# Mutations in a minibinder against UPF0102 protein NS331_02180

The target is UPF0102 protein NS331_02180 from Betaproteobacteria.

Target sequence: MGLLPFKRGAPAAPPTTTKRLGDAAEDAALAHLRRAGLRLVARNYRTPGRGGGEVDLIMREPDGTLVFVEVRSRSRASHGGAGASITFAKRRRIIFAARHYLMRLPAPPPCRFDAVLVEDEIRWLRGAFMLE

Starting binder sequence: QNYSIEELEKIIEEIEEDLEEIAEQIEEAEKNPKEKKYLKLYIEFYSELEEYKDIFEKQLKEKKAQ

In silico complex, binder last:
Amino acid sequence: MGLLPFKRGAPAAPPTTTKRLGDAAEDAALAHLRRAGLRLVARNYRTPGRGGGEVDLIMREPDGTLVFVEVRSRSRASHGGAGASITFAKRRRIIFAARHYLMRLPAPPPCRFDAVLVEDEIRWLRGAFMLE
Amino acid sequence: QNYSIEELEKIIEEIEEDLEEIAEQIEEAEKNPKEKKYLKLYIEFYSELEEYKDIFEKQLKEKKAQ
Repeated sequence: MGLLPFKRGAPAAPPTTTKRLGDAAEDAALAHLRRAGLRLVARNYRTPGRGGGEVDLIMREPDGTLVFVEVRSRSRASHGGAGASITFAKRRRIIFAARHYLMRLPAPPPCRFDAVLVEDEIRWLRGAFMLE
Repeated sequence: QNYSIEELEKIIEEIEEDLEEIAEQIEEAEKNPKEKKYLKLYIEFYSELEEYKDIFEKQLKEKKAQ
């Protein structure tokens, strides 16, 4: 089973689960950020353990800045619409996962944390919170 | 950050849950070669959350005394 080209067949009917809706929001956020000139580095970066840190998207600016992105959507927001604030605990977990990722790099670049709110339209909040 | 009593109680509870999880990850990192290089990071995160817990517990006590 070498690296054969994956042929795209006709799309299966999508399930109507919360997971599918969340995946679609991440895809839309990714497309939006790519159109703005950012390059994808990683998706769904996780640290070990239940409730460990997770970063939805890791992107890179043309100047080399790493951008850790939290994607929020109506179907994934547990305490209101996509505009609801990221909780203190969630913010610390995202920062922890980012620090874990940065330890893999020989010389960690400047970084920031963004949020992308996916509702009727996409809203990109640059610098939604700071590292520490 | 001007948290309500209810928000502070929830934050403290969430921090306590995270402290338990991180303590488990410290133990696992000591045993797992792939994770051992992150041991210092786990310990620092644990210490950071303990400091925040102390801050929020003090704020909660002050608000309950009003």

All structures and binding outcomes described here are computed predictions, not measurements.

## Round 1: Gln1Phe, Glu14Leu, Asp18Pro, Leu49Phe

Mutating the starting binder, the first template, with Gln1Phe, Glu14Leu, Asp18Pro and Leu49Phe is predicted to impair binding greatly. The pose shifts: Leu14 loses the packing of Glu14 on target Ala89, and Phe49 rests on target Arg93 instead of Arg92. Pro18 cannot keep the aspartate's salt bridge to target Arg93 and may also distort the first helix. The template stays.

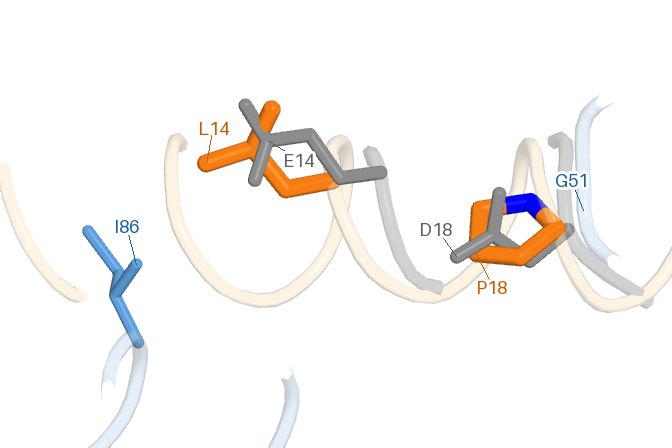
Glu14Leu and Asp18Pro near target Gly51 and Ile86, with the old binder laid onto the new pose (old side chains gray, new ones orange, target residues blue). Throughout, dashed lines are the polar contacts of just the one model drawn; the text follows the consensus of the predictions, so the two can differ.

## Round 2: Tyr42Leu, Glu48Asp

Tyr42Leu with Glu48Asp is predicted to impair binding, and neither is kept. Leu42 still packs on target Phe96, but the shorter Asp48 loses the salt bridge to target Arg92. New contacts between the binder's first helix and target Arg50 and Gly51 apparently do not compensate.

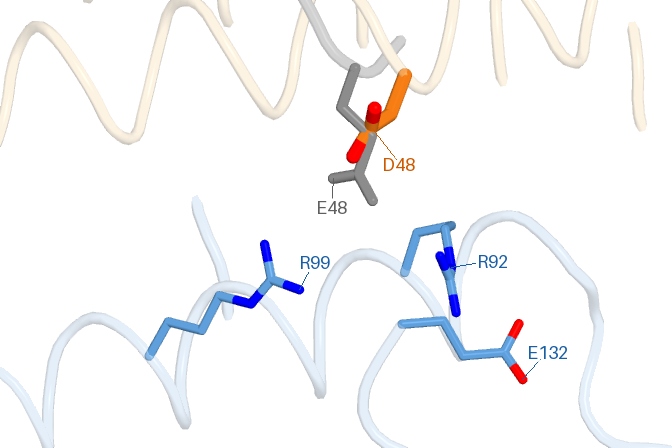
Glu48Asp with target Arg92, Arg99 and Glu132.

## Round 3: Phe45Leu, Leu49Tyr, Tyr52Lys, Phe56Trp

Predicted binding is greatly impaired by Phe45Leu, Leu49Tyr, Tyr52Lys and Phe56Trp. In a shifted pose, Tyr49 takes over from position 45 against target Phe96, while binder positions 15, 52 and 56 all leave target Phe88. Losing this hydrophobic cluster is a plausible cause. The set is discarded.

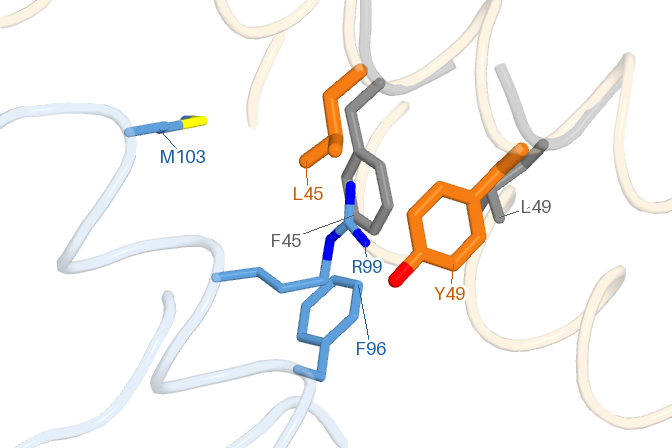
Phe45Leu and Leu49Tyr near target Phe96, Arg99 and Met103, with the old binder laid onto the new pose.

## Round 4: Gln1Asp, Glu14Trp, Glu35Asn, Tyr52Ile

Gln1Asp, Glu14Trp, Glu35Asn and Tyr52Ile together are predicted to impair binding severely. In the template, which is retained, Glu14, Glu35 and Tyr52 pack on target Ala89, Pro48 and Phe88, respectively. The variant has no reliable placement, so the damage cannot be located.

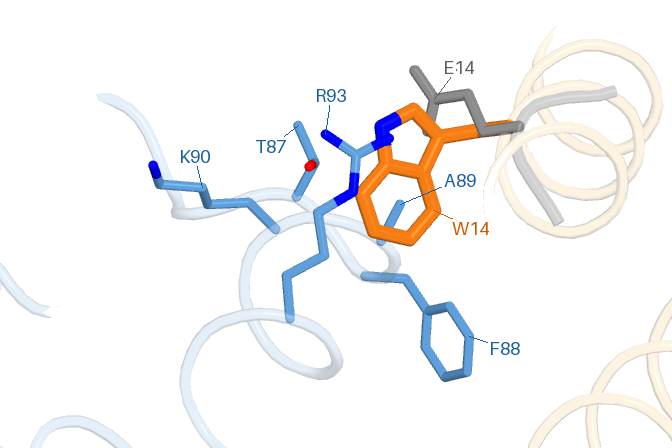
Glu14Trp near target Phe88, Ala89 and Arg93, with the variant laid onto the template's pose.

## Round 5: Tyr38Asn

Tyr38Asn alone is predicted to impair binding greatly. The tyrosine, on the binder's second helix, lies against target His100 and Met103, whereas asparagine only grazes them. This helical patch of the target probably needs the broad surface of the ring. Tyr38 stays.

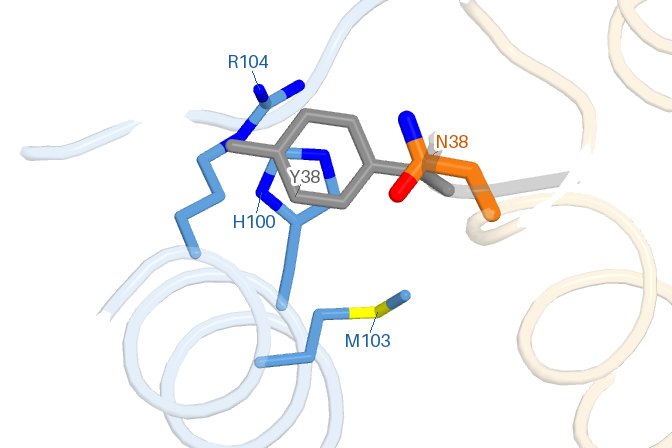
Tyr38Asn with target His100, Met103 and Arg104.

## Round 6: Tyr38Ser, Phe45Pro

Combining Tyr38Ser and Phe45Pro is predicted to impair binding severely, and the pair is dropped. No dependable pose emerges. Serine removes the ring that covers target His100 and Met103, while proline may kink the second helix where it meets target Arg92 and Phe96.

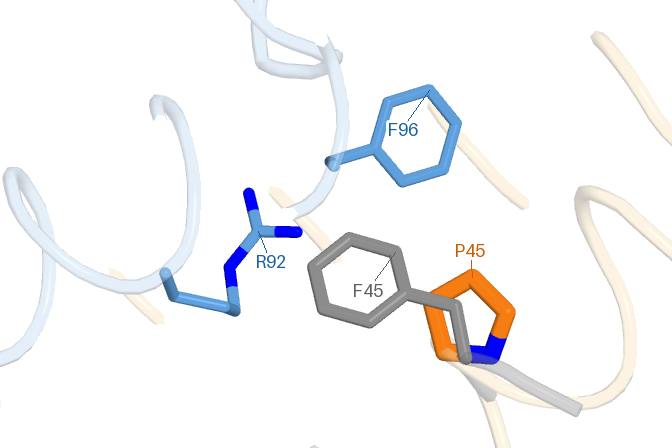
Phe45Pro with target Arg92 and Phe96.

## Round 7: Lys37Arg, Glu48Gly

With Lys37Arg and Glu48Gly, predicted binding is greatly impaired and the pose becomes uncertain. Lys37 only brushes target Met103, so the likelier cause is Gly48, which removes the charge that pairs with target Arg92 and may loosen the helix. The template is unchanged.

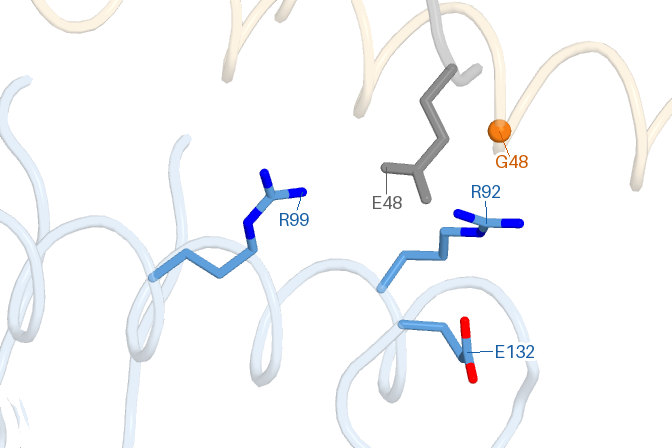
Glu48Gly with target Arg92, Arg99 and Glu132.

## Round 8: Tyr3Phe, Gln25Leu, Glu35Lys, Tyr42Ile

Tyr3Phe, Gln25Leu, Glu35Lys and Tyr42Ile are predicted to impair binding sharply and are not adopted. In the template, Gln25 and Glu35 pack on target Pro48, and Tyr42 on target Phe96. Without a trustworthy pose for the variant, their effects cannot be separated.

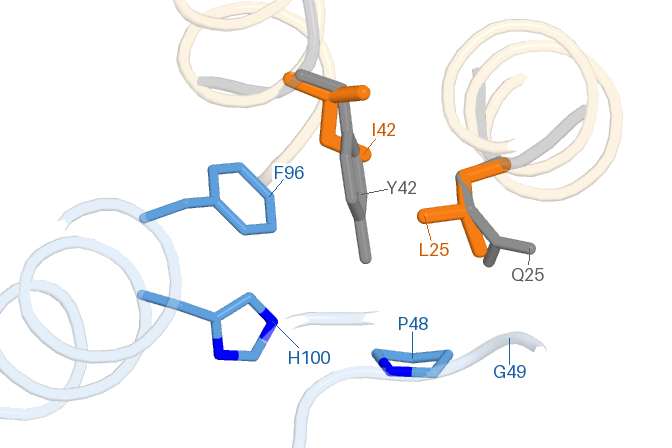
Gln25Leu and Tyr42Ile near target Pro48, Gly49, Phe96 and His100, with the variant laid onto the template's pose.

## Round 9: Tyr38Met, Leu41Phe

The pair Tyr38Met and Leu41Phe is predicted to impair binding greatly. Met38 keeps target His100 but loses Met103, and Phe41 touches the same target residues as leucine: Phe96, Arg99, His100 and Met103. These modest changes do not fully explain so large a drop. Both mutations are set aside.

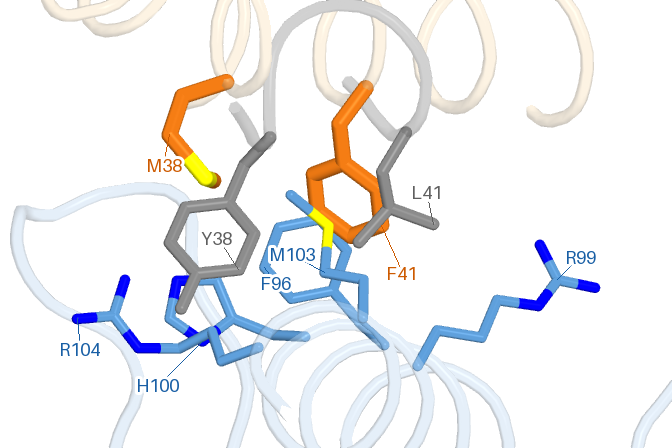
Leu41Phe and Tyr38Met with target Phe96, Arg99, His100, Met103 and Arg104.

## Round 10: Lys37Pro, Phe45Val

Lys37Pro with Phe45Val is predicted to improve binding, and this variant becomes the template. Pro37, like lysine, hardly meets target Met103. Val45 keeps target Phe96 but releases Arg92, whose salt bridge passes from binder Glu48 to Asp18. Binder Tyr42 gains packing and a hydrogen bond with target His100. The smaller side chain may let the helices settle together better, though the mutations are not separated here.

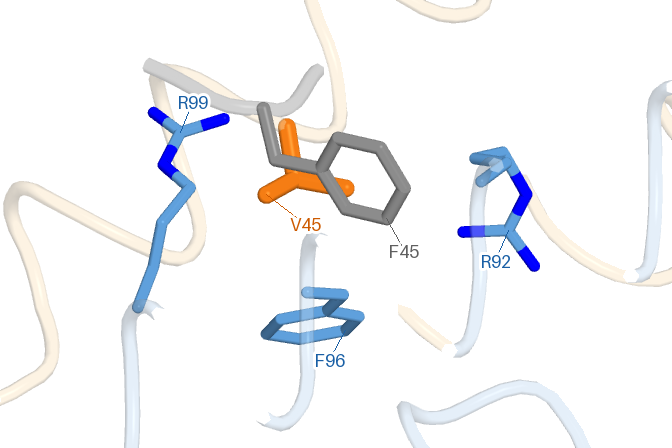
Phe45Val with target Arg92, Phe96 and Arg99.

## Round 11: Gln25Ile

Gln25Ile is predicted to improve binding and is carried forward. Glutamine packs on target Pro48, while isoleucine also reaches Gly49 in the same loop. A branched, nonpolar side chain plausibly suits this proline- and glycine-rich surface. Elsewhere, binder Leu49 gains contact with target Phe88.

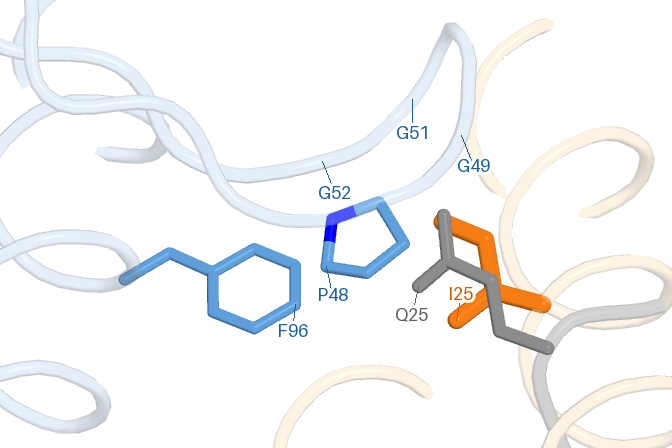
Gln25Ile with target Pro48, Gly49, Gly51, Gly52 and Phe96.

## Round 12: Val45Phe

The reversion Val45Phe is predicted to impair binding, so valine stays. The ring again packs on target Arg92 as well as Phe96. Binder Asp18 loses target Arg92, and binder Glu48 switches to it from target Arg99. This single mutation shows that valine is favored in this template, perhaps because the ring crowds the nearby arginine.

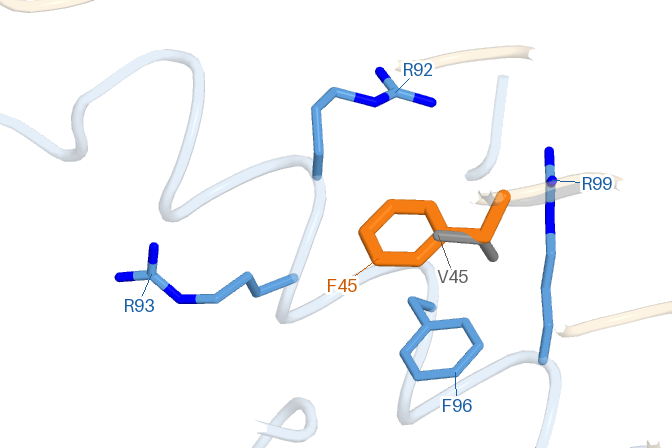
Val45Phe with target Arg92, Arg93, Phe96 and Arg99.

## Round 13: Ile25His, Tyr52Val

Predicted binding is severely impaired by Ile25His with Tyr52Val, and the template stands. No reliable pose is found. A more polar ring replaces the isoleucine against target Pro48 and Gly49, and valine may be too short to reach target Phe88. Either could be responsible.

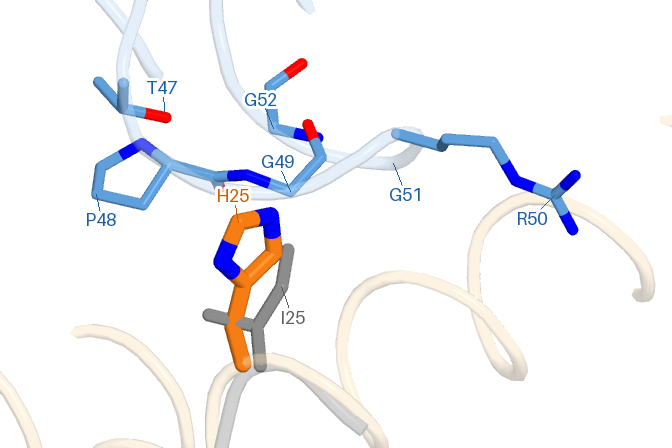
Ile25His near the target loop from Thr47 to Gly52, with the variant laid onto the template's pose.

## Round 14: Tyr3Phe, Ile15Gln, Glu21Val, Leu49Ile

Tyr3Phe, Ile15Gln, Glu21Val and Leu49Ile are predicted to impair binding greatly. The binder docks differently, and positions 15 and 49 both leave target Phe88. Val21 lies on target Arg92, giving up the glutamate's salt bridge to target Arg50 and hydrogen bond to the Gly51 backbone. Two separate anchors thus appear to be lost, and the variant is discarded.

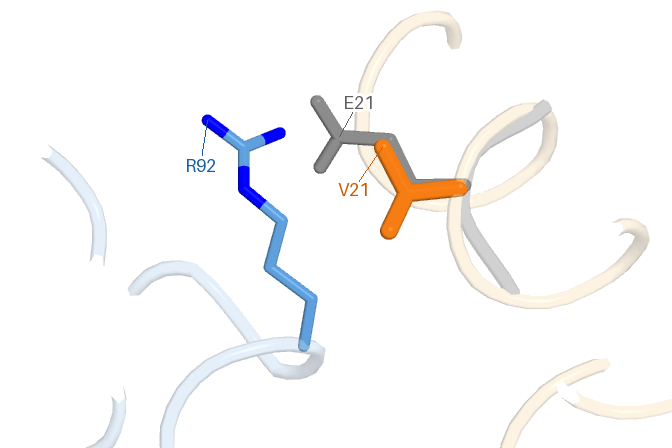
Glu21Val near target Arg92, with the old binder laid onto the new pose.

## Round 15: Tyr38Phe, Glu44Asp

Tyr38Phe plus Glu44Asp is predicted to impair binding severely, leaving the pose unresolved. Tyr38 packs on target His100, Met103 and Arg104, and Glu44 forms a salt bridge with target Arg99. Removing a hydroxyl and shortening an acid are small changes, and the contacts do not show why they cost so much. The template remains.

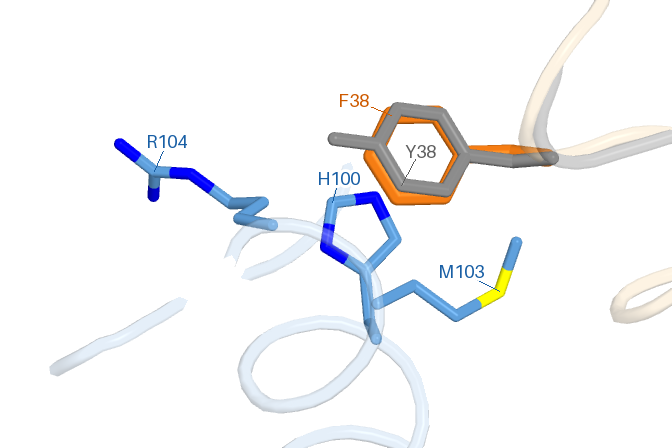
Tyr38Phe near target His100, Met103 and Arg104, with the variant laid onto the template's pose.

## Round 16: Asp18Tyr, Tyr38Lys, Leu41Glu, Glu48Phe

Together, Asp18Tyr, Tyr38Lys, Leu41Glu and Glu48Phe are predicted to impair binding greatly, and none is kept. The variant cannot be placed with confidence. It removes acids that pair with target Arg92, Arg93 and Arg99 and puts charges against the patch around target Phe96 and Met103, probably mismatching both surfaces.

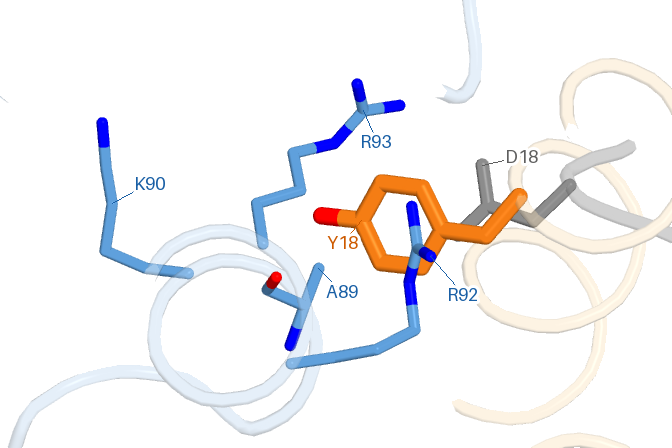
Asp18Tyr near target Ala89, Lys90, Arg92 and Arg93, with the variant laid onto the template's pose.

## Round 17: Glu21Asn, Ile22Gln, Glu44Asp, Leu49Asn

Glu21Asn, Ile22Gln, Glu44Asp and Leu49Asn are predicted to improve binding and form the new template. Gln22 hydrogen-bonds to the backbone of target Gly51, which isoleucine scarcely reaches, and Asn49 trades packing on target Phe88 and Arg92 for a hydrogen bond to Arg92. Asn21 still packs on target Arg50, but the salt bridges at positions 21 and 44 are gone. Target Arg92 pairs with binder Glu48 again instead of Asp18.

The new hydrogen bonds may outweigh the losses, although no mutation can be credited alone. Asp44 is tolerated here, which hints that Tyr38Phe is the costly mutation in round 15.

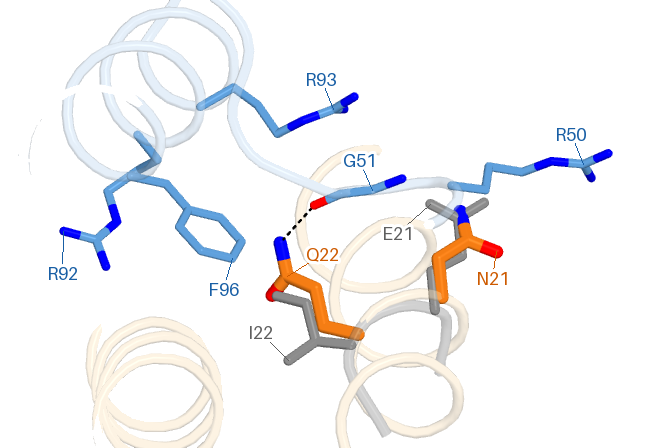
Glu21Asn and Ile22Gln with target Arg50, Gly51, Arg92, Arg93 and Phe96.

## Round 18: Val45Ile

Val45Ile is predicted to leave binding essentially unchanged. Both side chains pack on target Phe96, suggesting that the site accepts either branched residue. The template keeps valine.

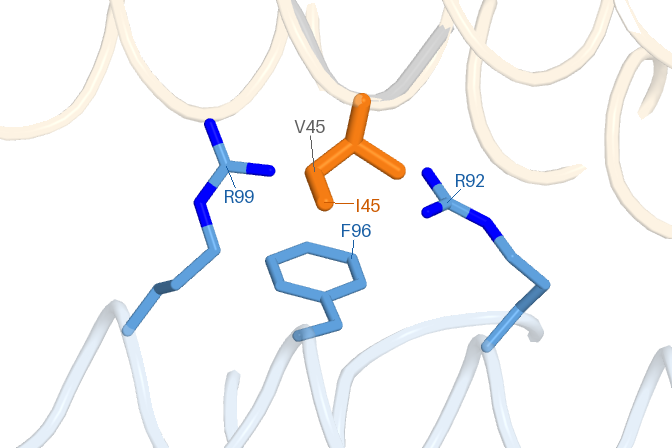
Val45Ile with target Arg92, Phe96 and Arg99.

## The final design

The best design is the round 17 template, which carries Glu21Asn, Ile22Gln, Gln25Ile, Lys37Pro, Glu44Asp, Phe45Val and Leu49Asn. Its interface is modelled with confidence, and its predicted binding is greatly improved over the start.

Final binder sequence: QNYSIEELEKIIEEIEEDLENQAEIIEEAEKNPKEKPYLKLYIDVYSENEEYKDIFEKQLKEKKAQ

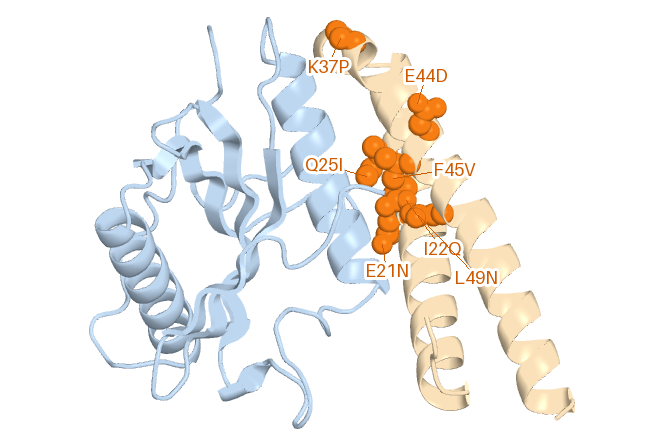
The final complex, with the target pale blue, the binder pale orange and side chains that differ from the start as orange spheres.

## What the target wants from a binder

Along the target helix from Phe96 to Arg104, the predictions favor binder Tyr38, Leu41 and Tyr42, with valine or isoleucine at position 45. At target Phe88, they favor the hydrophobic cluster of binder Ile11, Ile15, Tyr52 and Phe56. Target Arg92, Arg93 and Arg99 are met by binder Asp18, Glu48 and the hydrogen-bonding Asn49. The target loop from Pro48 to Gly51 suits nonpolar Ile25, with Asn21 and Gln22 alongside. Only the preferences at positions 25, 38 and 45 are tested by single mutations.

The predictions argue against replacing Tyr38 or placing phenylalanine at position 45. Less directly, they disfavor shortening or removing the acid at position 48, removing Asp18, thinning the cluster around target Phe88, and putting proline in mid-helix at position 18 or 45.